Designing a minibinder against a FeoA-like protein

The target was a FeoA-like domain-containing protein from a Gemmatimonadota bacterium, a member of a family associated with ferrous iron transport. Its site combined a greasy, aromatic helix near the N-terminus with a second helix and neighbouring loops, where leucines and a methionine lay among charged residues.

Target sequence: MTFDFILRYVEMRPIQSANHDPTATEPHLVDITLREVVELVRIDLPADQMEPLLERGLLPGCQLCPVRQSPSGDPIVMVDGTLLAIRHEVARCLCVRRPGSNGA

The binder had 84 residues and four helices, and began as: DEEVEEVLEMLEEIFEEVPGSYFERLYDQFAPGATSKKAQRKALKRIIRIIVRYLVRRYKKRKGKEISEELFQKVLQRLFAAIQ

Computed backbone of the complex, before any changes:
């Protein structure tokens, strides 16, 4: 049993999921109160700025929990058991979803 | 290599714990409008690197073992060869 799951992912092309809802008034990480667990929906940044965040574990669908703010006001979030400080201007671009919110 | 196989097996287990829509949304977010074969392959390699880094972080938390950059690159090369 080898890494066939990557090959299956490669062969499955998400063609009709290429566009996102541009009219969304979804909350962003900056709108979330401390200790509130949310799900990351998407990162509204250019690819160059998005890639480092993805590599640090900020993947769509992951759970985020802002636990405090840094002295400069940047949110410090728990991601997969690790604390990550996110610049305020970046946090404004992290679209999130609260658990149990009606998204249909 | 024996270490590469161990890592690959654990990564597969962790990957099955993650909903498949997670990776579908990642592709849409990272490379919207990649229409040429060259652009799609390039985007896919970037996504694979990101997925493997995520899975390796989960692996470290489960086993308490660190993955060296050399081992990480060997794992990537194995996966890149598979998508050829």
């Amino acid at each position: 049993m080898t890494f066939d799951f990557i090959l299956r992912y490669v062969e499955m092309r998400p063609i009709q999921s290429a566009n996102h809802d541009p009219t969304a008034t979804e909350p962003h990480l900056v709108d979330i109160t401390l200790r509130e667990v949310v799900e990351l929906v998407r990162i509204d940044l250019p690819a160059d700025q998005m890639e480092p965040l993805l590599e640090r574990g900020l993947l769509p669908g992951c759970q985020l929990c802002p636990v405090r703010q840094s002295p400069s006001g940047d949110p410090i979030v728990m991601v997969d058991g690790t604390l990550l400080a996110i610049r305020h201007e970046v946090a404004r671009c992290l679209c999130v979803r609260r658990p149990g919110s009606n998204g249909a | 290599d024996e270490e590469v196989e161990e890592v690959l097996e654990m990564l597969e287990e962790i990957f099955e714990e993650v909903p498949g829509s997670y990776f579908e949304r990642l592709y849409d977010q990272f490379a919207p409008g990649a229409t040429s074969k060259k652009a799609q392959r390039k985007a896919l390699k970037r996504i694979i690197r990101i997925i493997v880094r995520y899975l390796v972080r989960r692996y470290k938390k489960r086993k308490g073992k660190e993955i060296s950059e050399e081992l990480f690159q060997k794992v990537l090369q194995r996966l890149f060869a598979a998508i050829q």

All structures and shifts in binding described here were predicted, and none was measured. A script chose the changes to the binder, and each variant was built on the best design so far and compared with it.

The first variant combined Phe15Met, Phe23Tyr, Glu24Tyr and Arg58Val, and came out behind in the prediction. Phe15 in helix 1 had rested against the target's Phe5, and Phe23 in helix 2 against its Tyr9, while the other two hardly reached the target. The variant could not be placed reliably. Disturbing those aromatic pairs may have hurt, but no single change could be blamed.

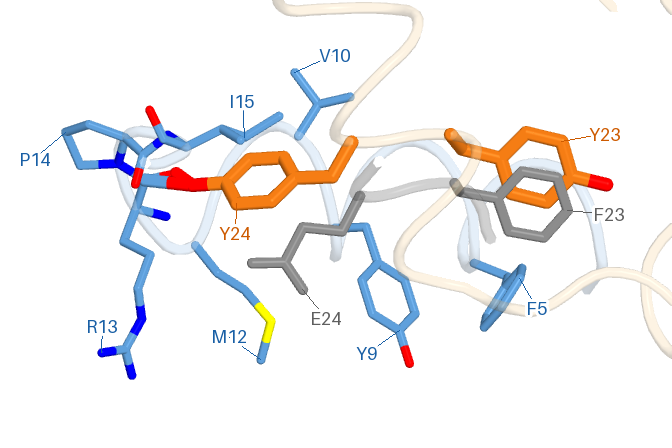
Glu24Tyr and Phe23Tyr near target Phe5, Tyr9 and Arg13, with old side chains gray, new ones orange and target residues blue. Only one of the repeated predictions is pictured each time, with dashes for its possible hydrogen bonds; a bond that most other predictions lack is treated as absent in the text.

With Gln29Leu alone, the binder was less likely to bind, by the model. Gln29 in helix 2 had touched target Arg42, Ile43 and Met50 and hydrogen-bonded to the Ile43 backbone. A leucine side chain cannot make that bond, which may be why no dependable arrangement emerged.

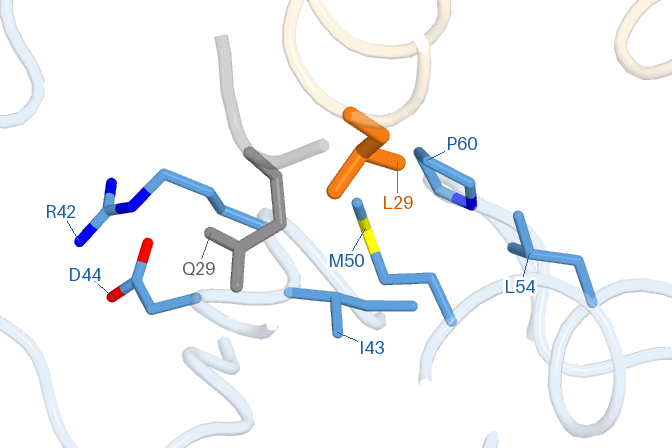
Gln29Leu beside target Arg42, Ile43 and Met50.

Gly20Glu, Tyr22His, Ile50Val and Ile51Leu came together, and the modelled interface improved. In helix 2, Glu20 formed a salt bridge with target Arg8 where glycine had made no lasting contact, and His22 lay against target Pro60, whereas tyrosine had met Leu59, Gly61 and Cys62. In helix 3, Val50 added target Glu55 to its neighbours and Leu51 reached target Leu59. The binder also shifted, losing the salt bridge from its Arg25 to target Glu39, so the credit belonged to the set. All four changes were kept.

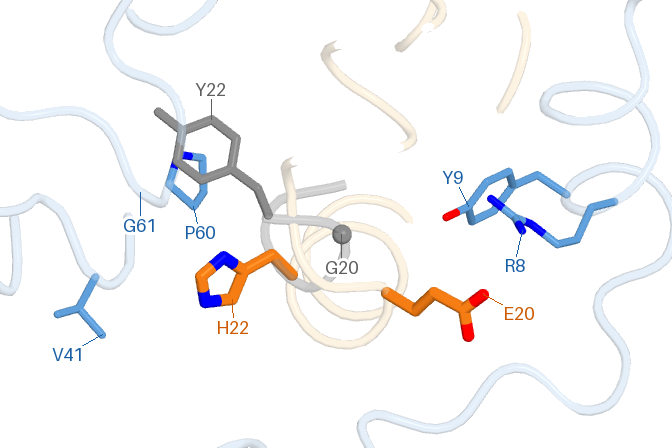
Tyr22His and Gly20Glu near target Arg8, Tyr9 and Pro60, with the old binder overlaid on the new pose.

Ile14Val with Ala82Met came out far ahead in the prediction. Position 14 in helix 1 gave up only a glancing contact with target Leu59. In helix 4, alanine had touched target Phe3, and the longer methionine reached Leu7. The binder moved again: helix 1 traded target Phe5 for Phe3, and its Phe15 formed a backbone hydrogen bond with target Met1. A better fit around the target's N-terminus was a plausible reason, and both changes were carried forward.

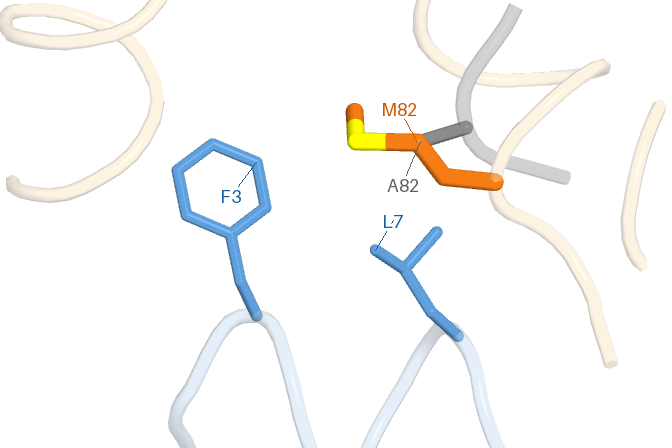
Ala82Met with target Phe3 and Leu7.

Pro32Ser, in the loop after helix 2, made the modelled interface deteriorate sharply. Proline had no regular partner, and serine only grazed target Gln16, yet distant contacts vanished, including the bond from binder Phe15 to target Met1. Local contacts did not explain this, though proline's rigidity may have helped position the helices.

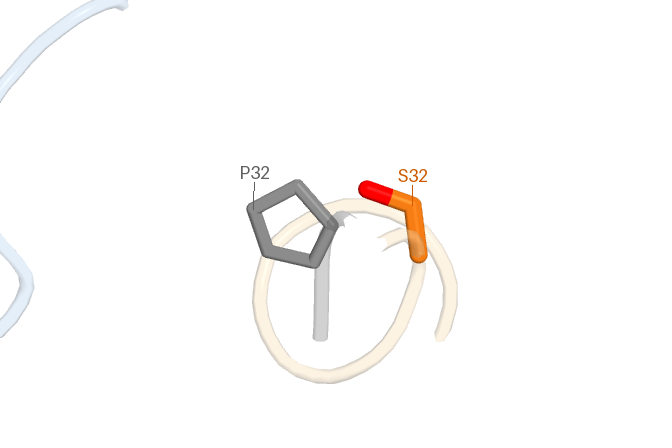
Pro32Ser, with the old binder overlaid on the new pose and no target residue near enough to draw.

Phe30Trp left the binder much less likely to bind, by the model. Phe30 in helix 2 had nestled among target Ala47, Met50, Glu51 and Leu54. With tryptophan there was no convincing placement, suggesting that the larger ring did not fit there.

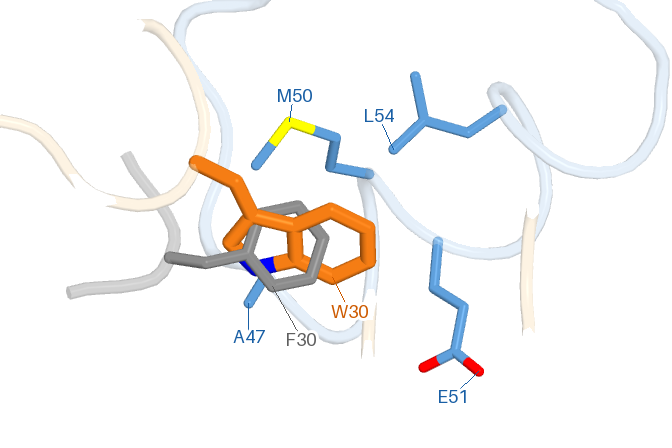
Phe30Trp among target Ala47, Met50, Glu51 and Leu54.

A variant carrying Leu11Phe, Phe23Tyr, Arg46Gly and Arg53Gln fell far behind in the prediction. Leu11 had touched target Phe3, and Phe23 had sat among target Met1, Phe5, Ile6 and Tyr9. In helix 3, Arg46 had formed salt bridges with target Asp48 and Glu51, and Arg53 had leaned on target Glu55. The new complex was too uncertain to read, but removing positive charge opposite an acidic helix, or crowding the hydrophobic contacts, could have been responsible.

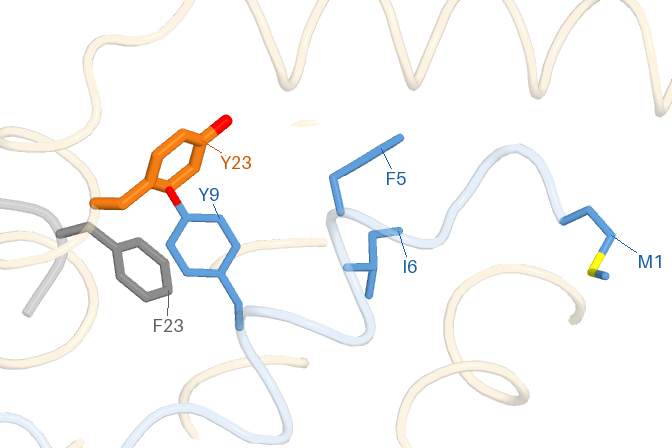
Phe23Tyr with target Met1, Phe5, Ile6 and Tyr9.

Under Leu11Val and Phe30Lys, the modelled interface deteriorated badly. One change shortened a side chain facing target Phe3, and the other put a charge where a ring had covered target Met50 and Leu54. Lost hydrophobic packing may explain why the binder found no clear position.

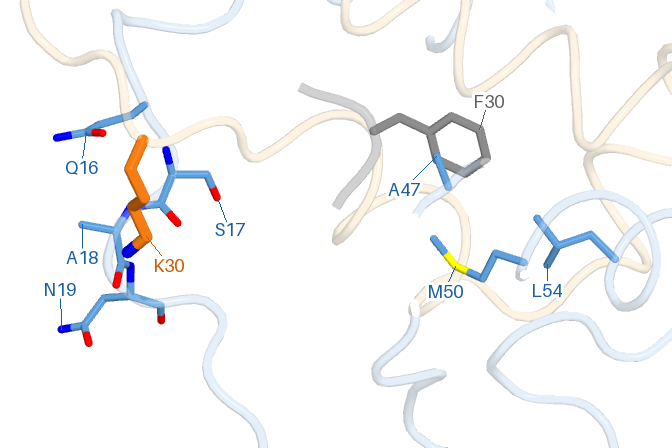
Phe30Lys near target Ala47, Met50 and Leu54, with the variant overlaid on the earlier design's pose.

Lys61Gln came out about level in the prediction. The lysine in helix 3 had hydrogen-bonded to target Thr82, which glutamine merely brushed, so that bond seemed to contribute little. The best design so far kept its lysine.

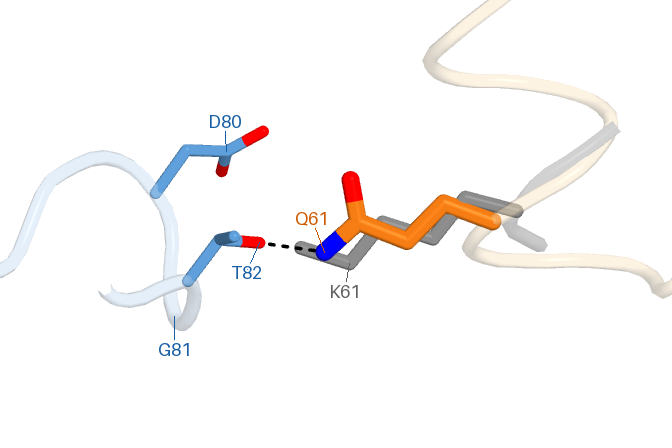
Lys61Gln beside target Asp80, Gly81 and Thr82.

Together, Glu24Asp, Asp28Glu, Phe30Leu and Met82Pro made binding much less likely, by the model. Asp24 hydrogen-bonded to target Tyr9, which glutamate had rested against, and position 28 stayed peripheral. Leu30 retained only target Leu54 from the phenylalanine's patch, Pro82 scarcely reached target Leu7, and the binder shifted. Thinner packing and proline's tendency to break helices were both plausible causes.

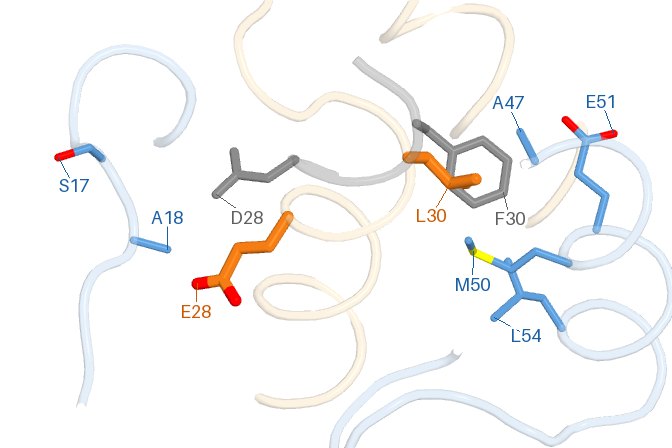
Phe30Leu and Asp28Glu near target Ser17, Ala18, Met50 and Leu54.

The combination of Arg25His, Phe30Ile, Arg53His and Tyr54Lys finished far behind in the prediction. Arg25 had been marginal, but Phe30 and Arg53 had both met the target's second helix. Tyr54 in helix 3 had lain across target Glu55, Arg56, Gly57 and Leu59 and hydrogen-bonded to Asp80. No trustworthy complex resulted, perhaps because two well-packed rings disappeared at once.

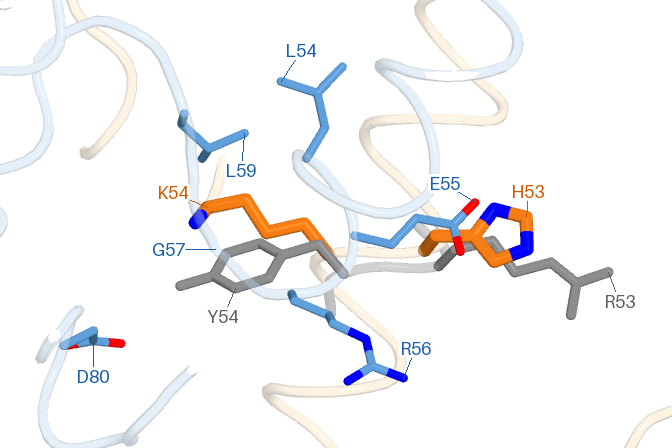
Tyr54Lys and Arg53His near target Glu55, Arg56, Leu59 and Asp80, with the variant overlaid on the earlier design's pose.

Pairing Glu12Tyr with Glu20Arg caused a large deterioration in the modelled interface. Tyr12 touched target Phe3, as glutamate had. Glu20, which by then lay against target Met1 and Phe5, gave way to an arginine that only skimmed target Tyr9 and Met12. Binder Phe15 and Val18 lost their backbone bonds to Met1, suggesting a looser hold on the target's N-terminus.

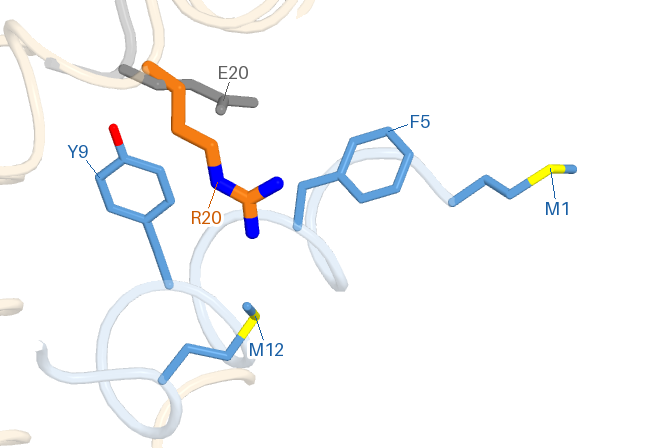
Glu20Arg with target Met1, Phe5, Tyr9 and Met12.

With Glu12Trp and Glu24Arg, the binder was far less likely to bind, by the model. Both new residues gained contacts: Trp12 spread from target Phe3 onto Met1 and Thr2, and Arg24 stayed against target Tyr9 while adding hydrogen bonds to it and to the Arg13 backbone. However, binder Phe15 lost its bond and packing with target Met1, and binder Leu8 left target Phe3. The new contacts may have displaced more useful ones.

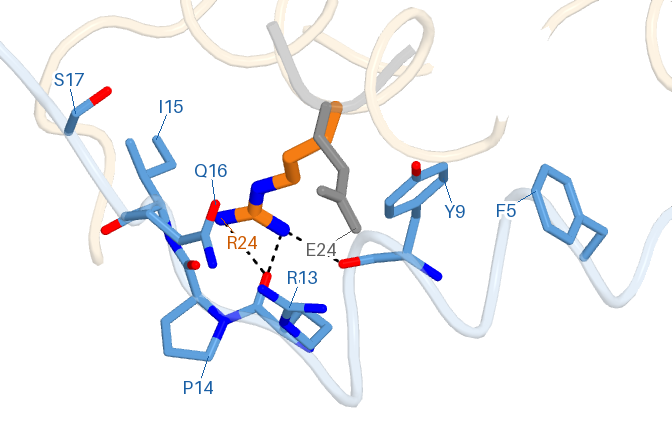
Glu24Arg near target Tyr9, Arg13 and Pro14.

Leu26Met, in helix 2, came out ahead in the prediction. Methionine preserved leucine's contact with target Leu54 and also reached Pro60, while binder Leu44 picked up target Ile6. The longer, flexible side chain probably spanned this hydrophobic surface better, and it joined the best design so far.

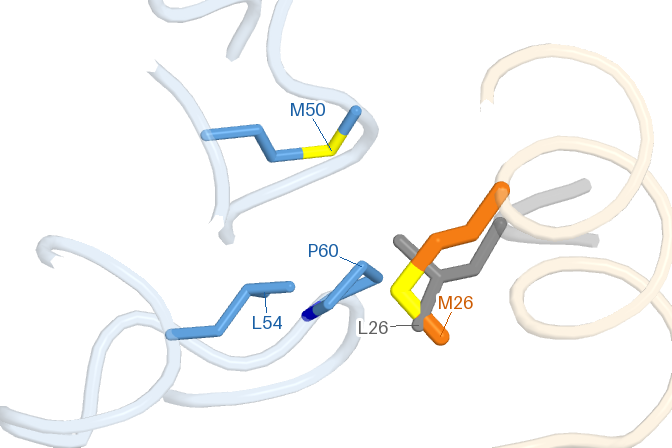
Leu26Met with target Met50, Leu54 and Pro60.

After Phe15Lys, the modelled interface deteriorated steeply. Phenylalanine had fitted against target Met1, Phe3 and Ile6, whereas lysine met Phe5, and binder Glu16 and Val18 lost their backbone bonds to target Met1. The ring seemed to organise the target's N-terminus in a way that a charged chain could not.

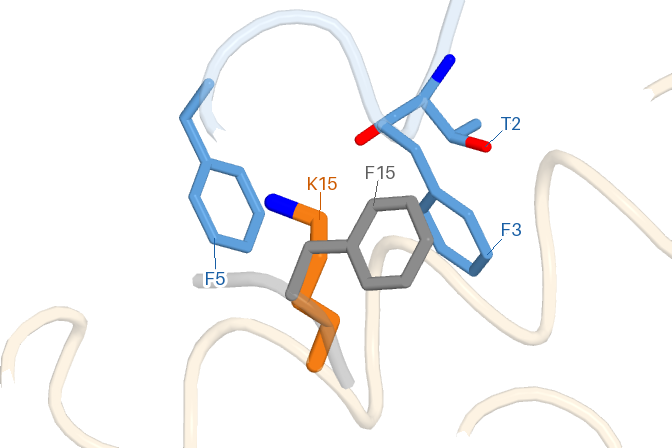
Phe15Lys near target Thr2, Phe3 and Phe5, with the old binder overlaid on the new pose.

Glu24Ile plus Ile83Val landed far behind in the prediction. Position 24 still rested on target Tyr9, and position 83, in the binder's tail, still just grazed target Leu7, so local contacts offered no explanation. Elsewhere, target Phe3 lost binder Leu8 and Glu12 and gained Ile48 and Met82.

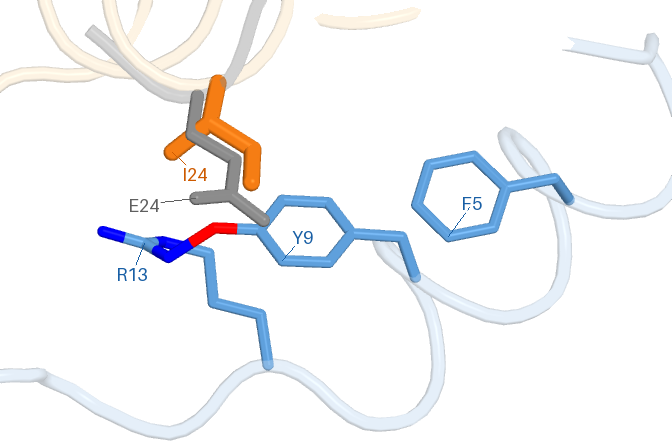
Glu24Ile beside target Phe5, Tyr9 and Arg13.

Gln29Leu was tried again on the updated design and made binding much less likely, by the model. Glutamine had still been hydrogen-bonded to the backbone of target Ile43, and leucine again left the binder's placement uncertain. A loss in both settings pointed to a need for that polar contact.

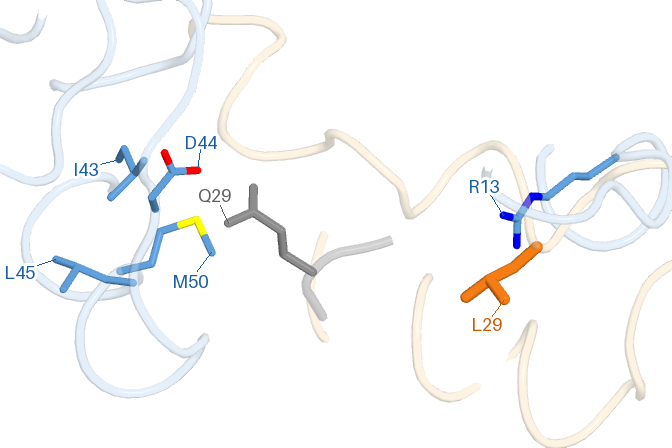
Gln29Leu near target Ile43 and Met50, with the variant overlaid on the earlier design's pose.

The best design overall carried Ile14Val, Gly20Glu, Tyr22His, Leu26Met, Ile50Val, Ile51Leu and Ala82Met. It came out far ahead of the start in the prediction, with a confidently modelled interface.

Final sequence: DEEVEEVLEMLEEVFEEVPESHFERMYDQFAPGATSKKAQRKALKRIIRVLVRYLVRRYKKRKGKEISEELFQKVLQRLFAMIQ

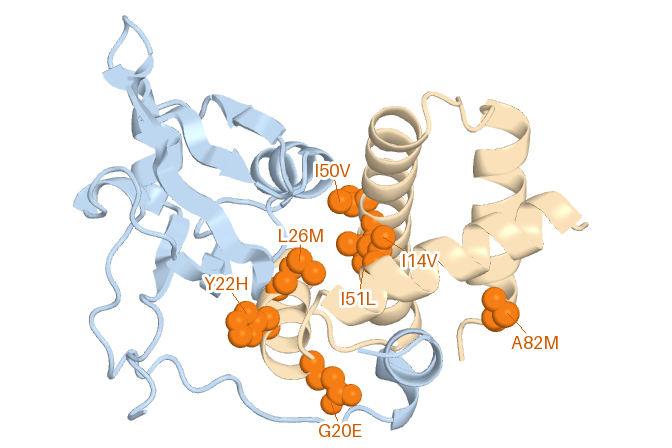
The final complex, with the target pale blue, the binder pale orange and side chains that differ from the start as orange spheres.

The predictions favored a binder that held both parts of the site. Around the target's N-terminal helix, that meant an aromatic ring at binder position 15, supported by hydrophobic Leu8, Leu11, Phe23 and Met82, with backbone hydrogen bonds to target Met1. On the other side, single changes supported phenylalanine at binder position 30, a hydrogen-bonding glutamine at 29 and a flexible methionine at 26. Binder Arg46 opposite the acidic helix, Tyr54 across the adjoining loop and the glutamates at 12, 20 and 24 also looked worth keeping, although they were only changed in groups.

The predictions disfavored a larger ring at binder position 30, lysine at 15, leucine at 29 and serine in place of the loop's Pro32. Variants that included a non-aromatic residue at 30 also fell far behind, as did those that gained new contacts while giving up backbone bonds to the target's Met1.